Substitutions in an antibody Fv against ribosomal protein uS15c

The target is small ribosomal subunit protein uS15c: MIKNLSVRPSLIPREQRGSVESQVCYLTGRIKRLTEHLDLHGRDYSSQRGLWKIVGKRKRLLIYLFKKDRLRYKSLIGQLDMRGPR

The starting Fv, with heavy and light chains each numbered sequentially: VH: QVQLVQSGAEVRKPGASVTVSCKTSGYNFTDHPKVWVRQAPGQGLEWMGVISPRYGSSYFAQKFKGRVTLTRDTSTSTVFMELSSLRSDDTAIYYCARQKRVIIPGNFVPVIDFWGQGTLVTVSS VL: DIVMTQSPLSLPVTPGEAASISCRSSQSLQDSDGINLVDWYLQKPGQSPQLLIYLASNRDTGVPHRFSGSGSGTEFTLKISRVEAEDVGVYYCMQSFDDPTFGQGTKVEIK

The predicted pose of the binder on its target:
Amino acid sequence: MIKNLSVRPSLIPREQRGSVESQVCYLTGRIKRLTEHLDLHGRDYSSQRGLWKIVGKRKRLLIYLFKKDRLRYKSLIGQLDMRGPR
Amino acid sequence: QVQLVQSGAEVRKPGASVTVSCKTSGYNFTDHPKVWVRQAPGQGLEWMGVISPRYGSSYFAQKFKGRVTLTRDTSTSTVFMELSSLRSDDTAIYYCARQKRVIIPGNFVPVIDFWGQGTLVTVSS
Amino acid sequence: DIVMTQSPLSLPVTPGEAASISCRSSQSLQDSDGINLVDWYLQKPGQSPQLLIYLASNRDTGVPHRFSGSGSGTEFTLKISRVEAEDVGVYYCMQSFDDPTFGQGTKVEIK
């Protein structure tokens, strides 16, 4: 895809990067853009594989958060449902 | 009830441009790309291009690159197709249609599932 | 561009008879997962196209069971087991393996 692909400048300050929620939000933005790219370019198989990988990474982070802090997990899932693909 | 309602018929002279609108309802506009397909009188269907409603990115069939522009207005759930430098062989019914994602193991495939009523564009001198 | 060739182009049928429409592609439409990227549409007289079959063999919601799709690779078939008056119109196959292209259409009419 694109070098320097960025989620929009985050509302989260730079020093808060690395939190599980931050990483999940970043990956969710990438998933949305890649999904919309594939809506237009269904034959782009390398991007399809890239999508699988980042969906898997997000899933692992969500599982980790669920085990570590169920309240944060529920809050994040609520945010993702409100901002999920439309 | 998913609906795609297109603007009315247009008549143009060669060299002009035309814009056809397609207002959608009954689903979340940004969740589904919109496809444009045309049909010349007595002829078959010809795929023109697709627009992502969230970001406005577009992809076009090679034949139409440079002449077609797709845009959208998310606040009115409407997509627009502009075809420029019109020729008499652009006379056709222009359809907008919705594209859905069909889930398969580990992936999805785009499929066109709902069509607008079509807009006749006539190009004549 | 991938060329989709339909036959026959005109298909008069007696009500209650079976109908069979074939669609051949200039290259394989099967992706790396074995999925055949072919869809079928019906355009009834004076109407917009409507989806019948997607990915070669799956009926869309509400499509009568008398419609079935089959085939793989470069050869695909749409069958109507018993044609009814409401089935008249032009049938199109479409490939989405690359930039989408349609077959020429098969006009089904009651004789």
């Amino acid at each position: 895809m694109i070098k320097n692909l960025s989620v929009r400048p985050s509302l989260i300050p730079r020093e808060q990067r690395g939190s599980v929620e931050s990483q999940v939000c970043y990956l969710t933005g990438r998933i949305k853009r890649l999904t919309e790219h594939l809506d237009l370019h269904g034959r782009d198989y390398s991007s399809q594989r890239g999508l699988w990988k980042i969906v898997g990474k997000r899933k692992r982070l969500l599982i980790y958060l669920f085990k570590k802090d169920r309240l944060r997990y529920k809050s994040l899932i609520g945010q993702l449902d409100m901002r999920g693909p439309r | 009830q998913v609906q795609l309602v297109q603007s009315g018929a247009e008549v143009r002279k060669p060299g002009a441009s035309v814009t056809v609108s397609c207002k959608t309802s009954g689903y979340n506009f940004t969740d589904h790309p919109k496809v444009w397909v045309r049909q010349a009188p007595g002829q078959g269907l010809e795929w023109m291009g697709v627009i992502s409603p969230r970001y406005g990115s577009s992809y076009f069939a090679q034949k139409f690159k440079g002449r077609v522009t797709l845009t959208r207005d998310t606040s009115t759930s409407t997509v627009f197709m502009e075809l420029s430098s019109l020729r008499s062989d652009d006379t056709a019914i222009y359809y907008c249609a919705r594209q859905k994602r069909v889930i398969i193991p580990g992936n999805f495939v785009p499929v066109i599932d709902f069509w607008g009523q079509g807009t006749l564009v006539t190009v004549s001198s | 561009d991938i060329v989709m060739t339909q036959s026959p182009l005109s298909l008069p049928v007696t009500p209650g008879e079976a109908a069979s429409i074939s669609c051949r592609s200039s290259q394989s439409l099967q992706d790396s997962d074995g999925i055949n990227l072919v869809d079928w549409y019906l355009q009834k007289p004076g109407q917009s196209p409507q989806l019948l079959i997607y990915l070669a063999s799956n009926r869309d919601t509400g499509v009568p069971h008398r419609f079935s799709g089959s085939g793989s690779g470069t050869e695909f078939t749409l069958k109507i087991s018993r044609v009814e008056a409401e089935d008249v119109g032009v049938y199109y196959c479409m490939q989405s393996f690359d930039d989408p292209t349609f077959g020429q259409g098969t006009k089904v009419e009651i004789k």

All structures and binding effects here are computed predictions, not experimental findings.

Does the mutant with heavy F108L and P110H retain less affinity for the target than the starting design?

Result: No, it is predicted to hold far more, and it becomes the working design. In CDR-H3, Pro110 only grazes target Asp39, whereas His110 rests against it and forms a hydrogen bond. Heavy Leu108 keeps target Thr35 and Leu38, trades Asp39 for Leu51, and makes a backbone hydrogen bond to Gln48. Heavy Ile103 gains target Trp52, while heavy Asn107 loses Gln48. A polar partner for the carboxylate and an aliphatic one for the leucines plausibly both help, but neither is tested alone.

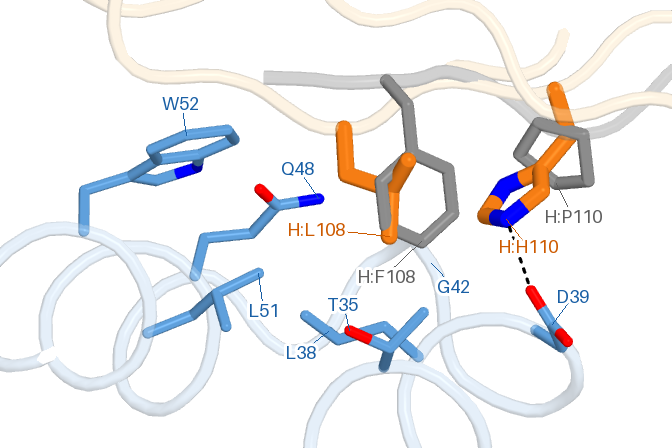
Heavy F108L and P110H, old side chains gray and new ones orange, with target Leu38, Asp39, Gln48 and Leu51 in blue. These views use one predicted model apiece and draw its polar contacts as dashes; the text follows the consensus of the predictions, so the two can differ.

Do heavy V50L, light F97W and light P100I affect how the antibody binds?

Result: They seem to: predicted binding weakens greatly, and the working design stays. In CDR-L3, Phe97 lies against target Tyr45 and makes a backbone hydrogen bond to it; Trp97 loses both interactions and merely brushes target Arg43. Heavy position 50 meets target Leu40 either way, and light position 100 has no lasting contact. Losing Tyr45 may account for part of the drop.

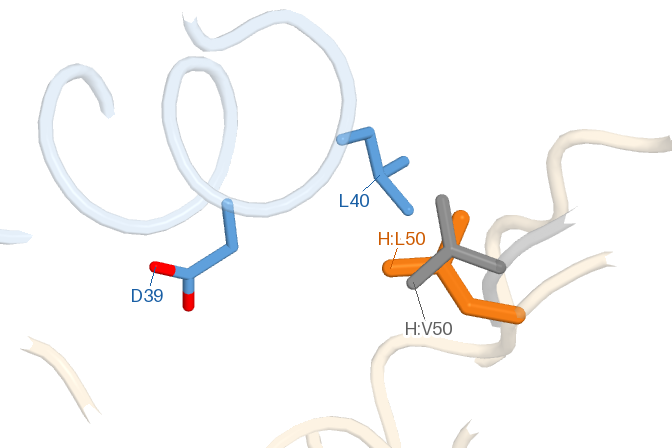
Heavy V50L beside target Asp39 and Leu40.

With heavy R101K and light D99G, does the antibody become less sticky toward the target?

Result: Yes, far less sticky in the prediction, so neither is kept. In the working design, heavy Arg101 touches target Thr35 and forms a salt bridge with Asp39, while light Asp99 pairs with target Arg43. The mutant cannot be placed reliably, so its contacts are unknown. Glycine removes a charge, and lysine may not reproduce arginine's reach and bonding geometry.

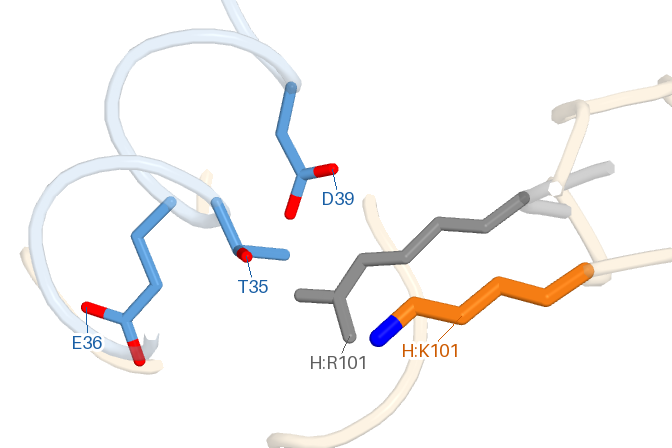
Heavy R101K, overlaid on the working design's pose, with target Thr35, Glu36 and Asp39.

Do heavy I51Y and S57G hurt or help binding?

Result: Neither, as predicted binding is about the same, and the working design stays. Both CDR-H2 positions only skim target Leu40, before and after, which may be why the changes in size matter little.

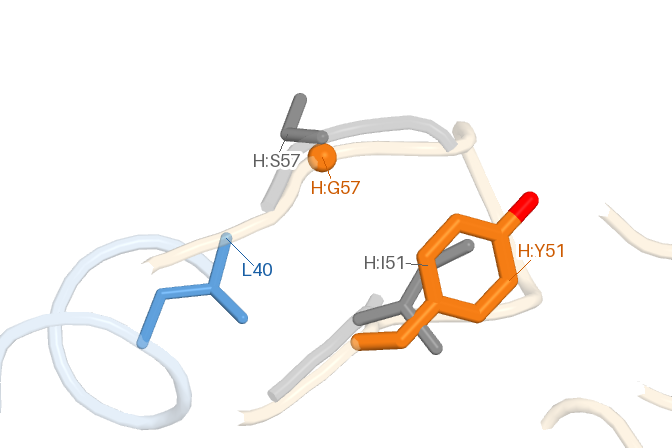
Heavy I51Y and S57G near target Leu40.

If heavy P33A and S52G were made, would binding suffer?

Result: No, predicted binding would improve, and both are carried forward. Ala33 in CDR-H1 keeps proline's contact with target Asp39. In CDR-H2, Ser52 leans on target Leu40, whereas Gly52 hardly reaches it. Heavy Arg54 exchanges its salt bridge with target Glu36 for a backbone hydrogen bond and settles against the like-charged target Lys32. Heavy Tyr59 loses target Arg43, and heavy Gly106 its bond to target Trp52. These contacts do not readily explain the gain; smaller residues may let the loops seat better.

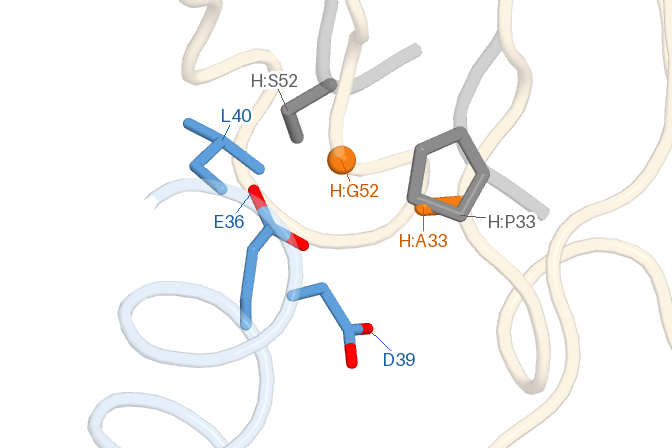
Heavy S52G and P33A with target Glu36, Asp39 and Leu40.

Do heavy Q99K and light F97Y make the association less stable?

Result: No, modelled stability is about the same, and they are not adopted. Lys99 in CDR-H3 hydrogen bonds to the backbone of target Asp39 as glutamine does, and either ring at light position 97 only grazes target Arg43. Heavy Ala33 loses its contact with Asp39 at no evident cost.

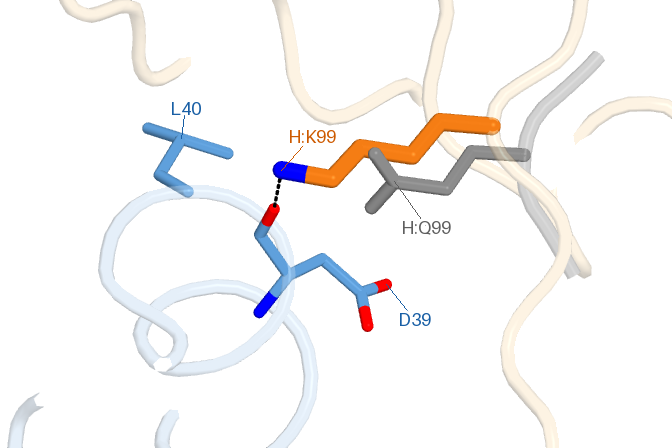
Heavy Q99K beside target Asp39 and Leu40.

Does the mutant with heavy Y59Q and G106K retain less affinity than the working design?

Result: No, it is predicted to retain about the same, and the working design stays. In CDR-H2, Gln59 keeps target Leu40 and replaces tyrosine's packing against His41 with a hydrogen bond, perhaps an even trade. Heavy position 106 remains at the fringe of target Gln48 and Trp52. New contacts from heavy Ser57 to target Leu40 and heavy His110 to target Leu38 bring no net gain.

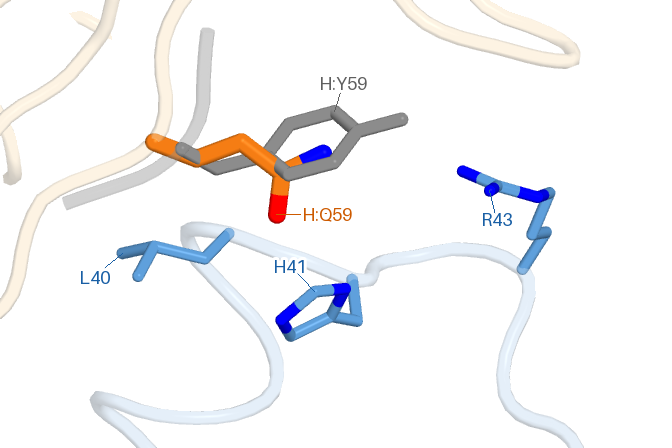
Heavy Y59Q with target Leu40, His41 and Arg43.

Do heavy R54L, heavy N107L and light L37F affect how the antibody binds?

Result: They seem to: predicted binding improves, and all three join the working design. Heavy Leu54 keeps the contact with target Lys32 and the backbone bond to Glu36, without arginine's repelling charge. Heavy Leu107 nestles against target Tyr45 and Gln48, where asparagine made little contact. In CDR-L1, Phe37 reaches target Arg43, while leucine had no steady partner. Heavy Gly106 regains its bond to target Trp52 and heavy His110 bonds to the target Leu38 backbone, though heavy Leu108 loses packing against Gln48. Charge relief and added packing may share the credit.

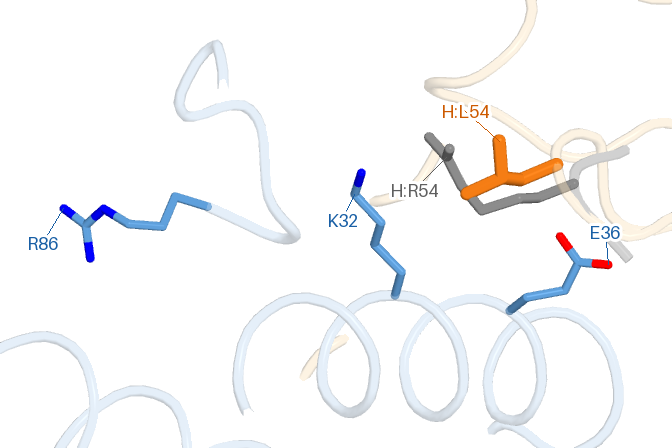
Heavy R54L with target Lys32, Glu36 and Arg86.

With heavy G52D and R101A, does the antibody become less sticky?

Result: Yes, it is predicted to be far less sticky, and both are dropped. No dependable pose emerges. Alanine cannot keep heavy Arg101's salt bridge to target Asp39, and aspartate adds bulk and negative charge where heavy Gly52 lies near target Glu36 and Asp39. Either could be damaging.

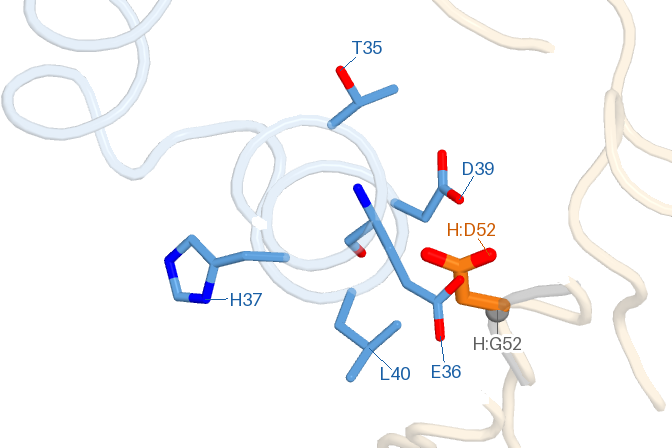
Heavy G52D, overlaid on the working design's pose, near target Glu36, Asp39 and Leu40.

Do heavy Y55H and light F97L hurt or help binding?

Result: They hurt predicted binding and are not kept. In CDR-H2, His55 preserves tyrosine's contacts with target Arg33 and Glu36 but loses Lys32. Light Leu97 still touches target Arg43, without phenylalanine's backbone hydrogen bond. Heavy Ser57 also loses packing and a hydrogen bond with target Glu36. The larger aromatic rings may help hold both loops in place.

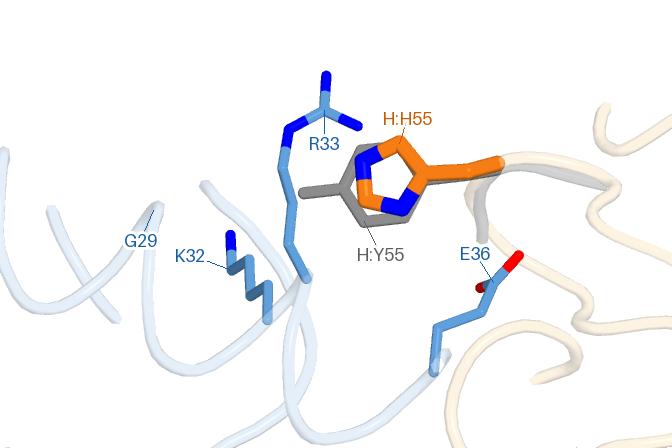
Heavy Y55H with target Gly29, Lys32, Arg33 and Glu36.

If heavy G52Y and P53N were made, would binding suffer?

Result: Yes, predicted binding would suffer greatly, so the working design stays. Heavy Gly52 and Pro53 sit lightly against target Glu36 and Asp39, and the mutant's placement is uncertain. Tyrosine may not fit so near the target helix, and removing proline may loosen CDR-H2.

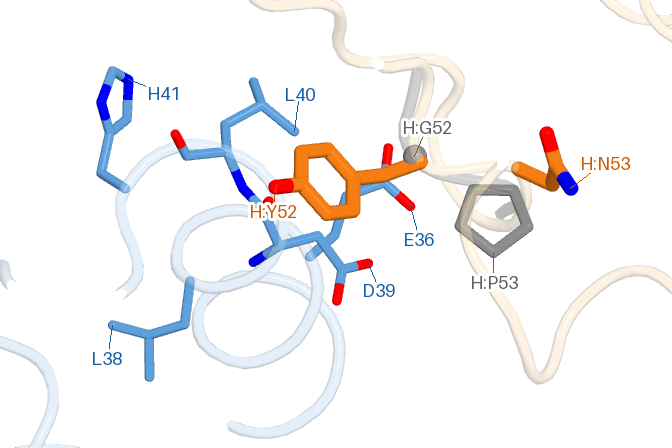
Heavy G52Y and P53N, overlaid on the working design's pose, with target Glu36, Asp39 and Leu40.

Do heavy A33L, G52V and Q99Y make the association less stable?

Result: Yes, the modelled association is far less stable, and none is kept. The original residues gather around target Asp39: heavy Ala33 touches it, Gly52 skims it and Gln99 hydrogen bonds to its backbone. Enlarging all three probably crowds this spot, though there is no trustworthy pose to confirm it.

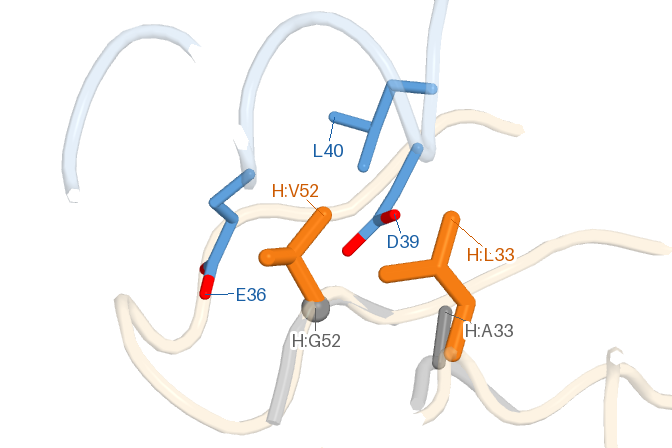
Heavy A33L and G52V, overlaid on the working design's pose, with target Glu36, Asp39 and Leu40.

Does the mutant with heavy N28Y, Y59P and L107I retain less affinity than the working design?

Result: Yes, it is predicted to retain far less and is set aside. Heavy Pro59 keeps target Leu40 but loses His41, and heavy Ile107 keeps target Tyr45 but loses Gln48, which heavy Leu108 now lies against. Heavy position 28 has no steady contact either way. Heavy Tyr55 also loses target Lys32, and heavy Ser57 its hydrogen bonds to target Glu36, suggesting that proline distorts CDR-H2.

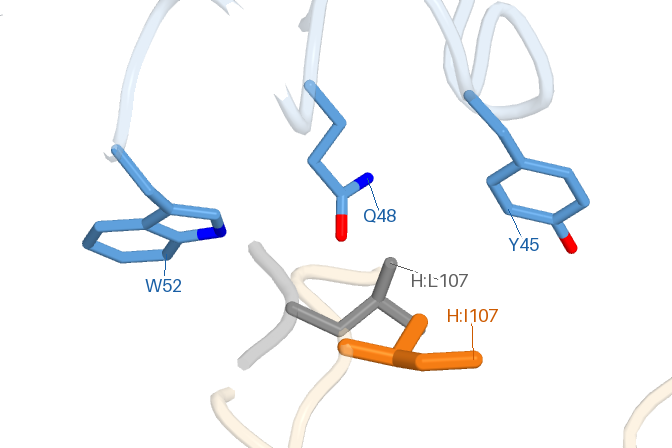
Heavy L107I with target Tyr45, Gln48 and Trp52.

Do heavy N28R and L108N affect how the antibody binds?

Result: They seem to: predicted binding weakens, and neither is adopted. Arg28 in CDR-H1 gains a salt bridge to target Asp81. However, heavy Asn108 gives up leucine's packing against target Leu38 and its backbone bond to Gln48, which heavy Gly106 bonds to instead. Heavy Ala33, Arg101 and Ile103 lose packing too. The new salt bridge apparently cannot offset a polar residue in a hydrophobic patch.

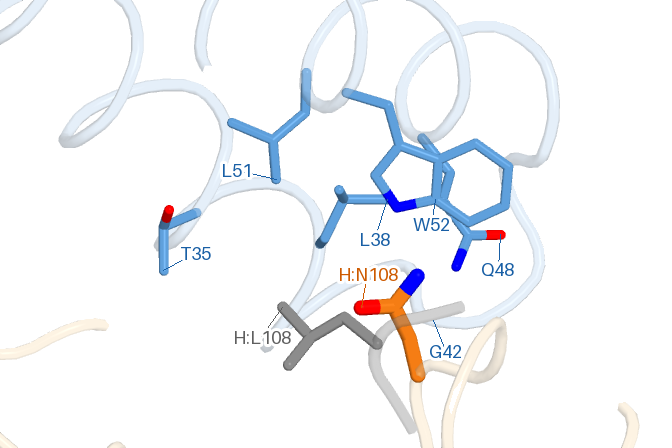
Heavy L108N with target Leu38, Gly42, Gln48 and Trp52.

With heavy Y55T and S57N, does the antibody become less sticky?

Result: Yes, less sticky in the prediction, so the working design stays. Heavy Thr55 adds a hydrogen bond to target Glu36 but lacks tyrosine's contacts with Lys32 and Arg33, although heavy Leu54 picks up the latter. Heavy Asn57 loses serine's hold on Glu36 and only brushes target Leu40. Heavy Gly56, Tyr59 and His110 also shed interactions, so the disturbance seems to spread.

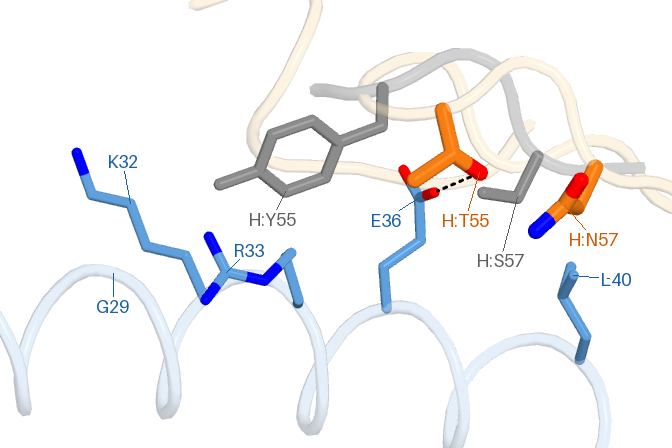
Heavy Y55T and S57N with target Lys32, Arg33, Glu36 and Leu40.

Do heavy G52E and L54Y hurt or help binding?

Result: They hurt predicted binding greatly and are discarded. The mutant has no reliable pose. Tyrosine might disturb heavy Leu54's fit against target Lys32, and glutamate brings a long acidic side chain toward target Glu36 and Asp39. Every replacement of heavy Gly52, charged or neutral, accompanies a large loss, which suggests limited room, though none is tested alone.

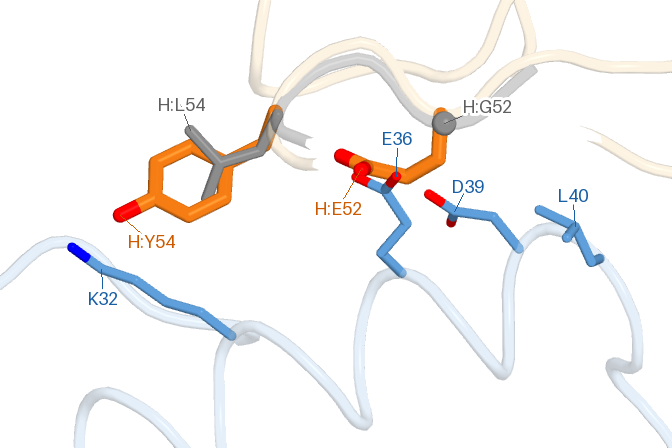
Heavy G52E and L54Y, overlaid on the working design's pose, with target Lys32, Glu36 and Asp39.

If heavy Y55T, S57N and L108I were made, would binding suffer?

Result: Yes, predicted binding would suffer, and the working design stays. Heavy Thr55 again loses target Lys32 and Arg33, and heavy positions 56 and 57 lose their bonds to target Glu36. Heavy Ile108 keeps the backbone bond to target Gln48 but shifts from Leu38 to Trp52, whose bond with heavy Gly106 disappears. The CDR-H2 pair also fares worse without L108I, so isoleucine offers no evident rescue.

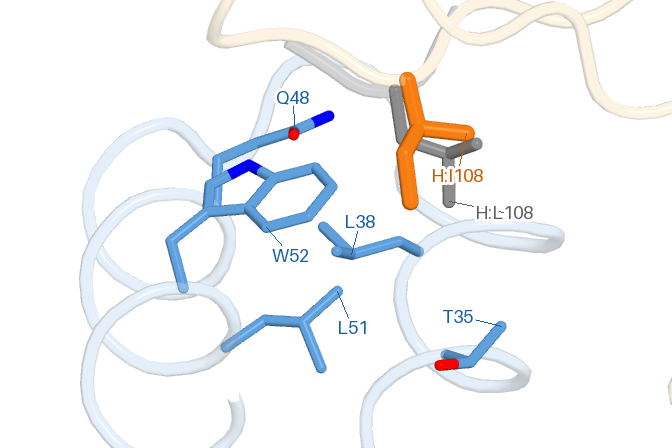
Heavy L108I with target Leu38, Gln48, Leu51 and Trp52.

The best design overall carries heavy P33A, S52G, R54L, N107L, F108L and P110H with light L37F. Its interface is confidently modelled, and it is predicted to bind far better than the starting design.

Its sequence is: VH: QVQLVQSGAEVRKPGASVTVSCKTSGYNFTDHAKVWVRQAPGQGLEWMGVIGPLYGSSYFAQKFKGRVTLTRDTSTSTVFMELSSLRSDDTAIYYCARQKRVIIPGLLVHVIDFWGQGTLVTVSS VL: DIVMTQSPLSLPVTPGEAASISCRSSQSLQDSDGINFVDWYLQKPGQSPQLLIYLASNRDTGVPHRFSGSGSGTEFTLKISRVEAEDVGVYYCMQSFDDPTFGQGTKVEIK

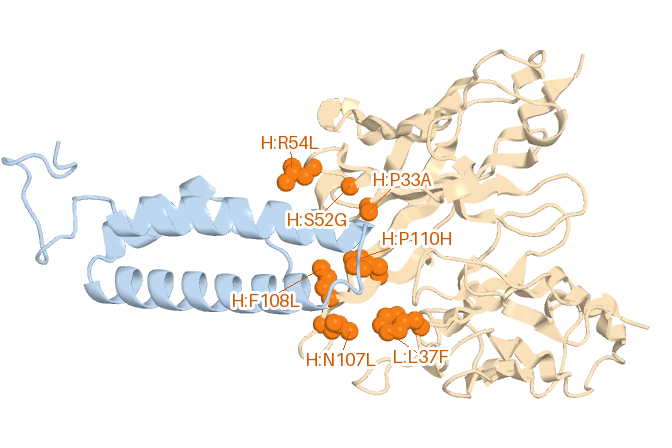
The whole final complex, target pale blue and antibody pale orange, with side chains that differ from the start as orange spheres.

The predictions favor a binder that surrounds the target's helical Glu36 and Asp39 with polar partners. Heavy residues 54 to 57 hold Glu36 through backbone hydrogen bonds and the Ser57 hydroxyl, while heavy Gln99, Arg101 and His110 engage Asp39. Around this center they favor leucines at heavy 54, 107 and 108, against target Lys32, Tyr45 and Leu38 respectively. Aromatic rings suit heavy 55, over target Lys32 and Arg33, and light 37 and 97, beside target Arg43. Small residues suit heavy 33 and 52, while heavy 59 appears to tolerate glutamine and heavy 99 lysine.

Because the substitutions come in groups, these preferences are inferences. On that basis, the predictions argue against bulk or negative charge at heavy 52, positive charge beside target Lys32, replacing heavy Arg101, proline at heavy 59, a smaller side chain at heavy 55 and a polar one at heavy 108.